# Nanobody replacements against a gamma-butyrobetaine hydroxylase-like domain

The target is a gamma-butyrobetaine hydroxylase-like N-terminal domain-containing protein from Caldilineaceae.

Target sequence: MTTNPGARPQEITINRAASVMRILWLDGHASEFPLRWLRANCPCATCREERRAATMAVADPLRLTATPPPSTEVMGAEFVGQYAIRLTWSDGHATGIFPFAALRACCPCSTCNPEGMPSLVID

Starting nanobody, numbered sequentially along its chain: QVQLVESGGGLVQAGDSLTLSCAASGRTTIILTSGWFRQHPGKEREFVASISSGGSSTYYADSVKGRFTISRDDVKNMVYLQMNSLKPEDTAVYYCAAGNTISRYPTEERYNYWGQGTQVTVSS

Predicted complex (target, then binder):
């Protein structure tokens, strides 16, 4: 478990109207992650493979012409141990576990990431 | 917006079981956490149990672990508290609560909506 208060959440709120997940960190900093970004960067094996396949489909455009966009509506959220949050999406997708250290590194505020949001890197 | 109504309270004897129910109605906002609190006569309200919106994360006060089980039925918009092996010390008004925030420290300030309470009395 990380001891960095800037990567340890105090509370997490889903604001449906603004389409963000807000994390208040123990160091007092707050991060607002757009739900679309969270869905696009879902770290589960299926979503990572779909992103890999989409990269390969740029080389073969006939393979992925009918893929529907994934849902960005959150239906639930829960802590996974002390290190991550799992989100449940309206399309039933619930396998994405977002580590807090990775989310904190991607905080979109101008102080943390002045060039904009990076991709979520789990490895 | 969200209205919560508890039911299932009553008078029982020590060792009995009782199930409390909480019906949610009204316009639905996102509910991330549902829980039960109780208030003993002359004391502050205390946490009993909570359940995440996904249903897989449950938390219990130490005084009720192993005896109480929280569950939910999203189709019926219901949250339940199964209370087994009841003791006179469980006598209290039980409140259903819901919130749009998950927190590592689930205090009553994190719950936005509250029911009216239902009395549970356990006689010896």

All structures and outcomes here are computed predictions, untested by experiment.

## The binding loops and the target's strands

Problem: Binder Tyr59 has no steady target contact, while Arg104 pairs backbones with target Gln10. What follows from Tyr59 to Phe with Arg104 to Asp?

Solution: The mutant ranks worse than the parent, meaning the best design so far. No reliable pose emerges to explain why.

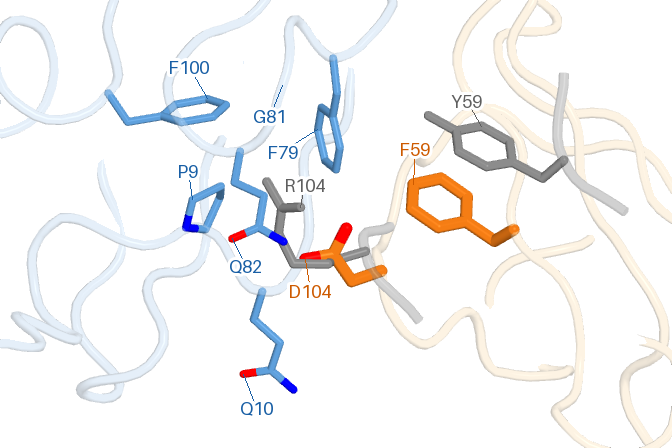
Tyr59 to Phe and Arg104 to Asp near target Gln10 and Phe79, with old side chains gray, new ones orange and target residues blue. Here and below, any dashes link polar atoms that lie close in one sampled model; the text follows the consensus of the predictions, so the two can differ.

Problem: In CDR1, Ile30 rests against target Ile14, Arg16 and Val74, and Leu32 against target Ile14 and Gly76. How do Ile30 to Val and Leu32 to Asp fare together?

Solution: Predicted affinity increases greatly, and this mutant becomes the parent. Val30's backbone hydrogen-bonds to target Arg16, while Asp32 forms a salt bridge with that arginine and touches target Ile14. Binder Thr29 now meets target Met75. Polar partners probably suit the arginine, though this pair cannot apportion credit.

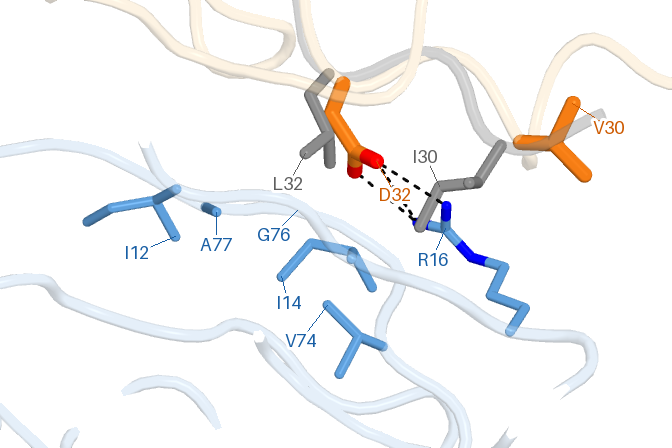
Ile30 to Val and Leu32 to Asp beside target Ile14 and Arg16.

Problem: Binder Thr29 lies against target Met75. What does Thr29 to Val do?

Solution: It ranks far worse and yields no trustworthy pose. Valine is similar in shape, so the missing hydroxyl may matter.

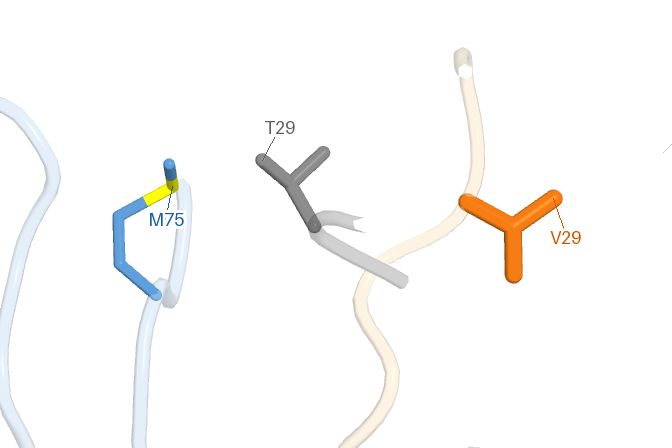
Thr29 to Val near target Met75, overlaid on the parent's pose.

## CDR2 and the target's glutamates

Problem: Binder Ser56 hydrogen-bonds to target Glu78. How does Ser56 to Arg compare?

Solution: The replacement is predicted to be harmless but brings no gain, so the parent stays. Arg56 touches target Glu78 and bonds to it through its own backbone. Repulsion from nearby target Arg86 may cancel any benefit.

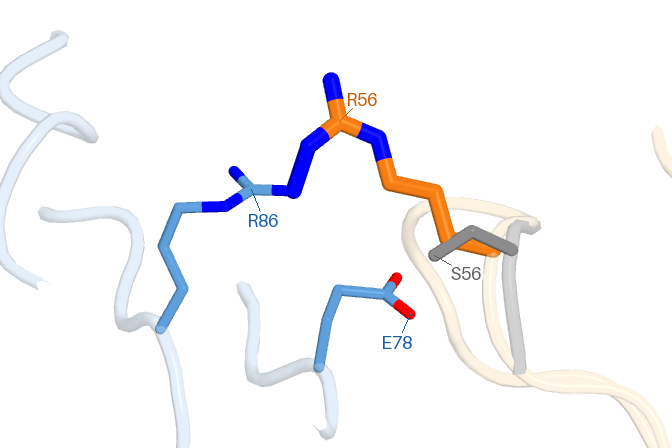
Ser56 to Arg with target Glu78 and Arg86.

Problem: Ser56 bonds to target Glu78, and Ser57 to the backbone of target Phe79. What about Ser56 to Asn with Ser57 to Glu?

Solution: The mutant is predicted to bind far worse, and its placement is uncertain. A new negative charge near target Glu78 is one possible cause.

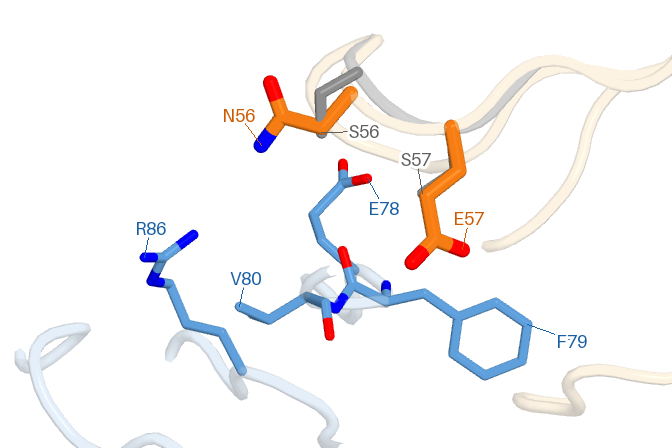
Ser56 to Asn and Ser57 to Glu on the parent's pose, near target Glu78 and Phe79.

Problem: Gly54's backbone hydrogen-bonds to target Glu78, and binder Arg110 lies against target Glu11 in a salt bridge. What comes of Gly54 to Tyr with Arg110 to Ser?

Solution: Predicted affinity decreases. Tyr54 meets target Thr88 instead, and Ser110 only grazes target Glu11. Losing either glutamate interaction could account for this.

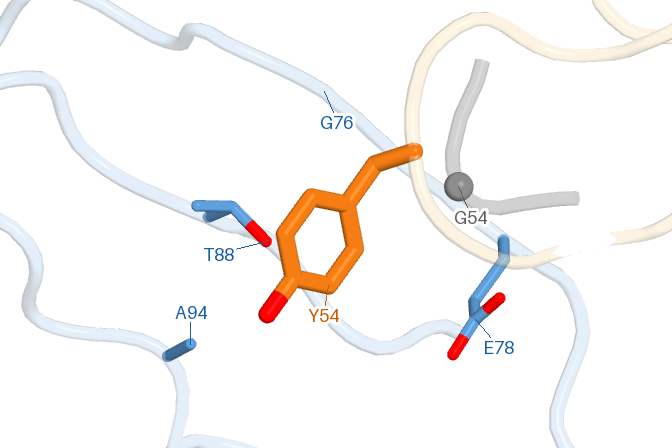
Gly54 to Tyr with target Glu78 and Thr88.

Problem: Binder Ser52 only brushes target Ala77 and Glu78. What is the effect of Ser52 to Asn?

Solution: It is predicted to be very harmful, leaving no dependable pose. There may be little room here for a larger side chain.

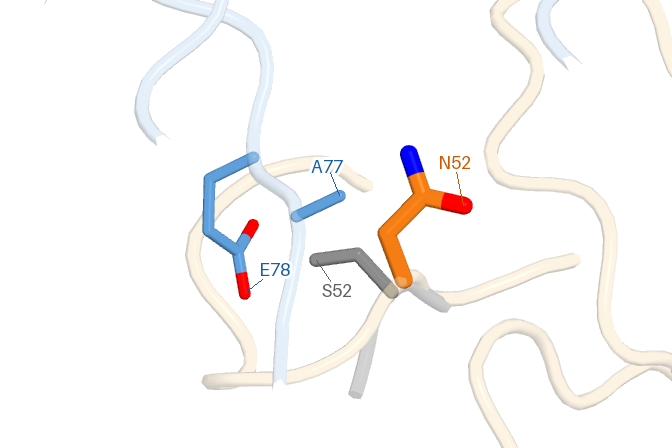
Ser52 to Asn on the parent's pose, beside target Ala77 and Glu78.

## CDR3 along the target's strand edge

Problem: Binder Thr101 touches target Glu11 and hydrogen-bonds to target Thr13. How does Thr101 to Lys fare?

Solution: It ranks far worse, with no convincing bound arrangement. Despite the nearby negative charge, lysine may be too long to replace a compact, strand-favoring threonine.

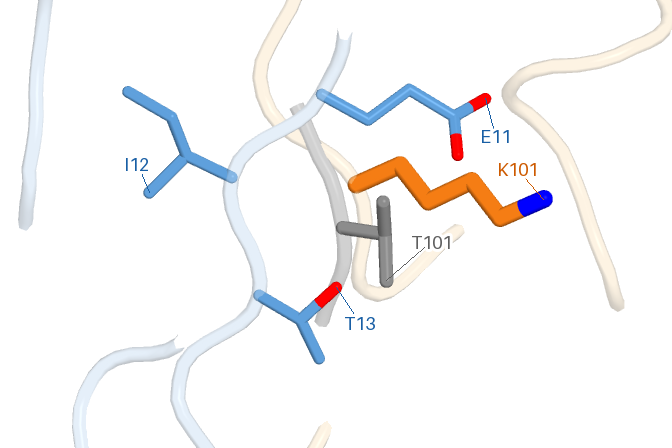
Thr101 to Lys with target Glu11, Ile12 and Thr13.

Problem: Binder Asn100 hydrogen-bonds to the backbone of target Ile14 through both its backbone and its side chain. What does Asn100 to Gly do?

Solution: Predicted affinity decreases sharply, and the pose is unresolved. Glycine cannot supply the side-chain bond and probably loosens the loop.

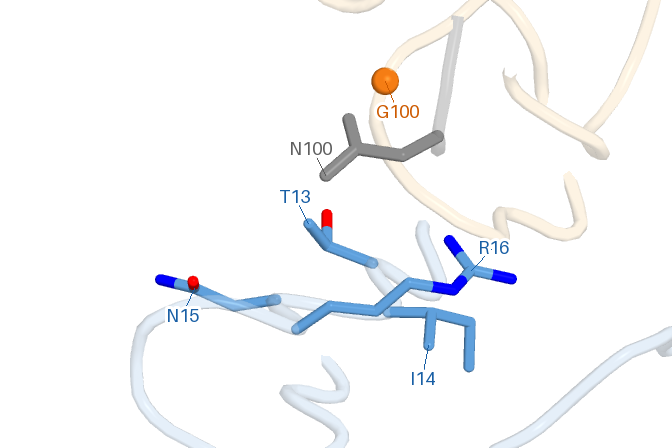
Asn100 to Gly on the parent's pose, near target Ile14 and Asn15.

## Around target Phe79 and Glu11

Problem: Binder Ser57 hydrogen-bonds to the backbone of target Phe79. What happens with Ser57 to Asn?

Solution: The mutant ranks far better and becomes the parent. Asn57 keeps the bond and also nestles against target Glu78 and Phe79, while Ser56 gains a backbone bond to that glutamate. The neutral amide seems to add contact without sacrificing hydrogen bonding.

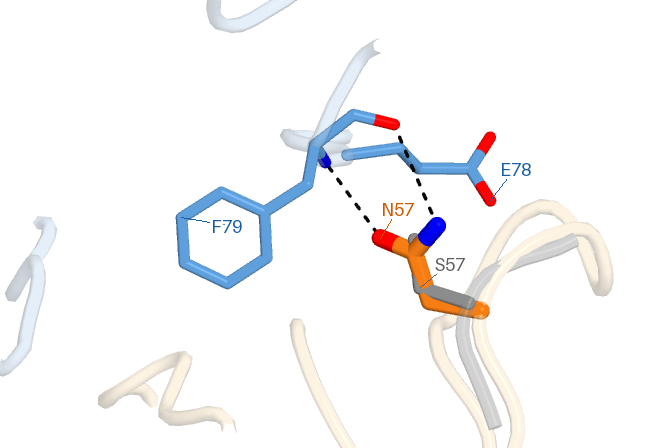
Ser57 to Asn beside target Glu78 and Phe79.

Problem: Val30 touches target Arg16 and offers it a backbone hydrogen bond, while Thr101 contacts target Glu11 and Thr13. How do Val30 to Glu and Thr101 to Asn perform together?

Solution: The pair is predicted to bind far worse. Glu30 keeps only the backbone bond. Asn101 bonds to target Glu11 and Thr13, and binder Ile102 gains contact with target Ile12 and Ile14, but binder Ser103 loses target Gln10 and Glu11. The losses may outweigh the gains, though the contacts hardly explain so large a drop.

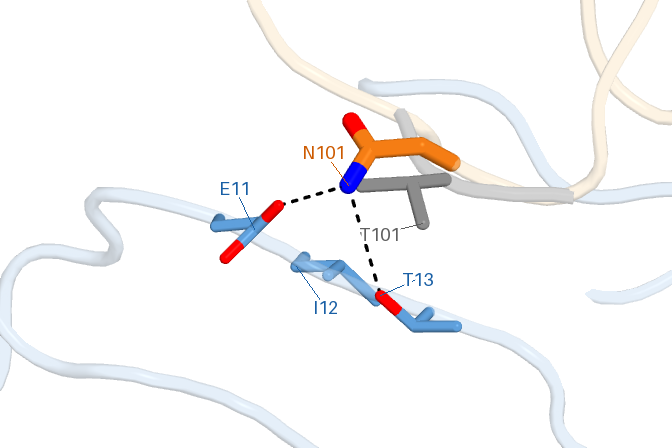
Thr101 to Asn with target Glu11, Ile12 and Thr13.

Problem: Ser52 now touches and hydrogen-bonds to target Glu78, while Arg110 pairs charges with target Glu11. What follows from Ser52 to His with Arg110 to Lys?

Solution: This mutant ranks worse. Lys110 preserves the salt bridge, but His52 shifts to target Phe79. Binder Ser53 gains a bond to target Ala77's backbone, while Ser56 loses its backbone bond to target Glu78. Reduced bonding to that glutamate is a plausible cause.

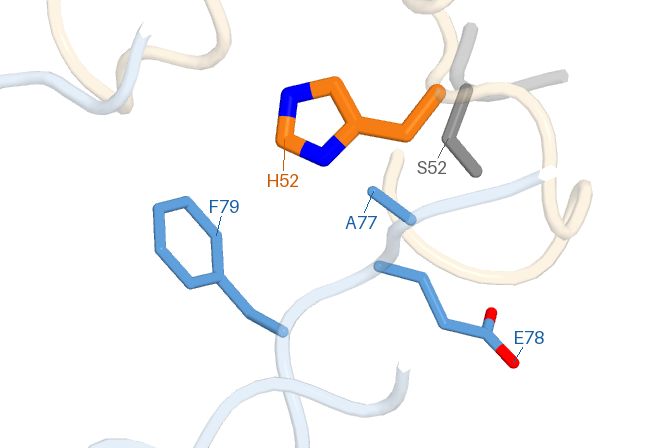
Ser52 to His with target Ala77, Glu78 and Phe79.

## CDR3 and the neighboring loops

Problem: Asn100 bonds to target Ile14's backbone, and Thr101 contacts target Glu11 and Thr13. What about Asn100 to Gln with Thr101 to Leu?

Solution: Together they are predicted to be very harmful, and no reliable pose results. Glutamine may overreach, and leucine has no hydroxyl to offer target Thr13.

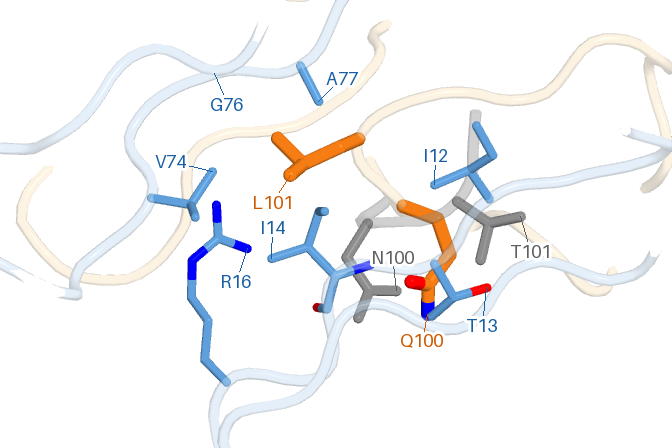
Asn100 to Gln and Thr101 to Leu on the parent's pose, near target Thr13 and Ile14.

Problem: Gly55's backbone bonds to target Glu78, while Ser103 bonds to target Gln10's backbone and touches target Glu11. How does Gly55 to Asp with Ser103 to Gly fare?

Solution: Predicted affinity decreases steeply, and the binder cannot be placed with confidence. Charge repulsion from target Glu78 or loss of the serine hydroxyl could be responsible.

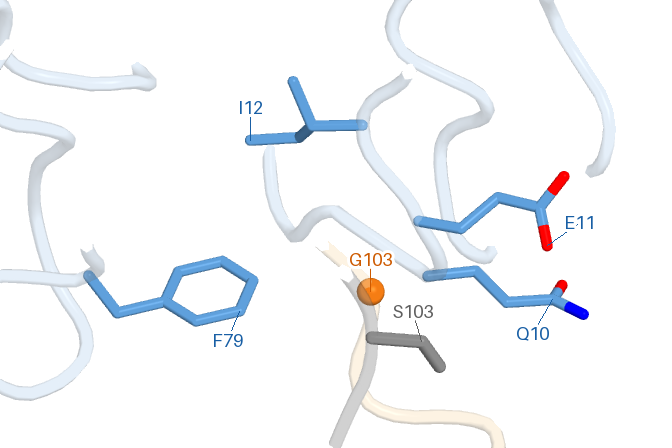
Ser103 to Gly on the parent's pose, beside target Gln10 and Glu11.

Problem: Asn100 bonds to target Ile14, while Arg104 now lies on target Phe79 and bonds to target Gly81's backbone. What comes of Asn100 to Tyr with Arg104 to Ile?

Solution: The mutant ranks far worse, its pose uncertain. Both replacements remove side chains that bond to target backbone, so either may contribute.

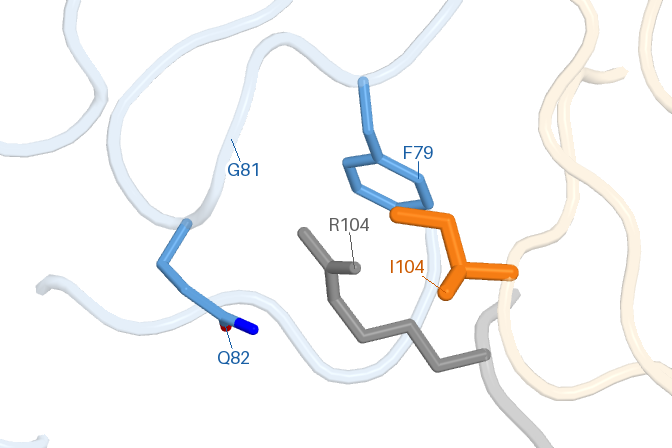
Arg104 to Ile on the parent's pose, near target Phe79, Gly81 and Gln82.

Problem: In CDR1, Asp32 touches target Ile14 and forms a salt bridge with target Arg16. What does Asp32 to Leu, restoring the starting residue, do?

Solution: It is predicted to bind worse. Leu32 contacts target Ile14, Gly76 and Ala77, Val30 reaches target Ile14, and Ser53 bonds to target Ala77. However, the salt bridge disappears, along with Val30's bond to target Arg16, Thr29's contact with target Met75 and Asn57's with target Glu78. This single replacement suggests that charge pairing is worth more here than added hydrophobic contact.

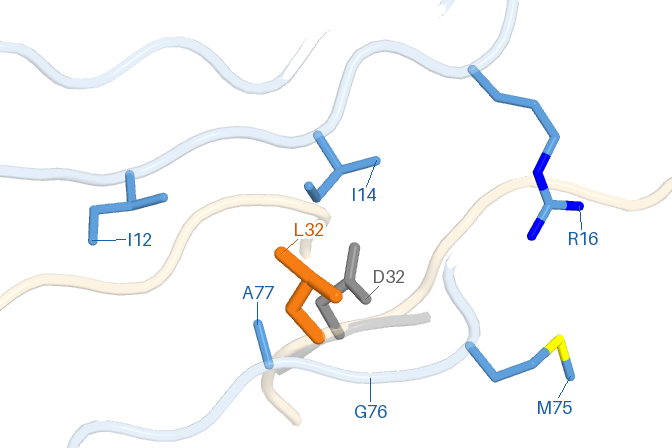
Asp32 to Leu with target Ile14, Arg16, Gly76 and Ala77.

## The whole interface

The best design carries Ile30 to Val, Leu32 to Asp and Ser57 to Asn. It ranks far better than the start, with a confidently predicted interface.

Final sequence: QVQLVESGGGLVQAGDSLTLSCAASGRTTVIDTSGWFRQHPGKEREFVASISSGGSNTYYADSVKGRFTISRDDVKNMVYLQMNSLKPEDTAVYYCAAGNTISRYPTEERYNYWGQGTQVTVSS

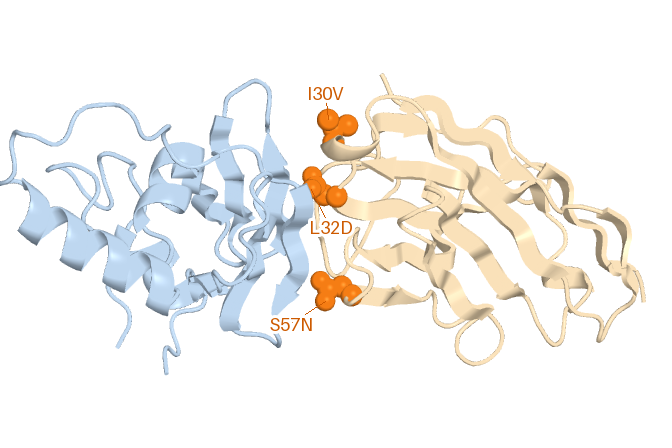
The final complex, with the target pale blue, the binder pale orange and side chains that differ from the start as orange spheres.

In CDR1, the predictions favor an acidic Asp32 facing target Arg16, accompanied by Val30's backbone bond and Thr29 against target Met75. In CDR2, they favor small, neutral residues around target Glu78 and Phe79, especially Ser52 and Asn57, although position 56 tolerates arginine.

In CDR3, they favor keeping the backbones of Asn100 and Ile102 paired with target Ile14 and Ile12, with compact polar side chains at binder positions 100 and 101. Ser103, Arg104 and the positive Arg110 opposite target Glu11 also appear worth keeping, though the evidence comes only from paired replacements.

The predictions argue against bulk at binder position 52, swapping polar side chains for hydrophobic ones at 29 or 32, replacing Asn100 or Thr101 and, more tentatively, placing acidic residues near target Glu78.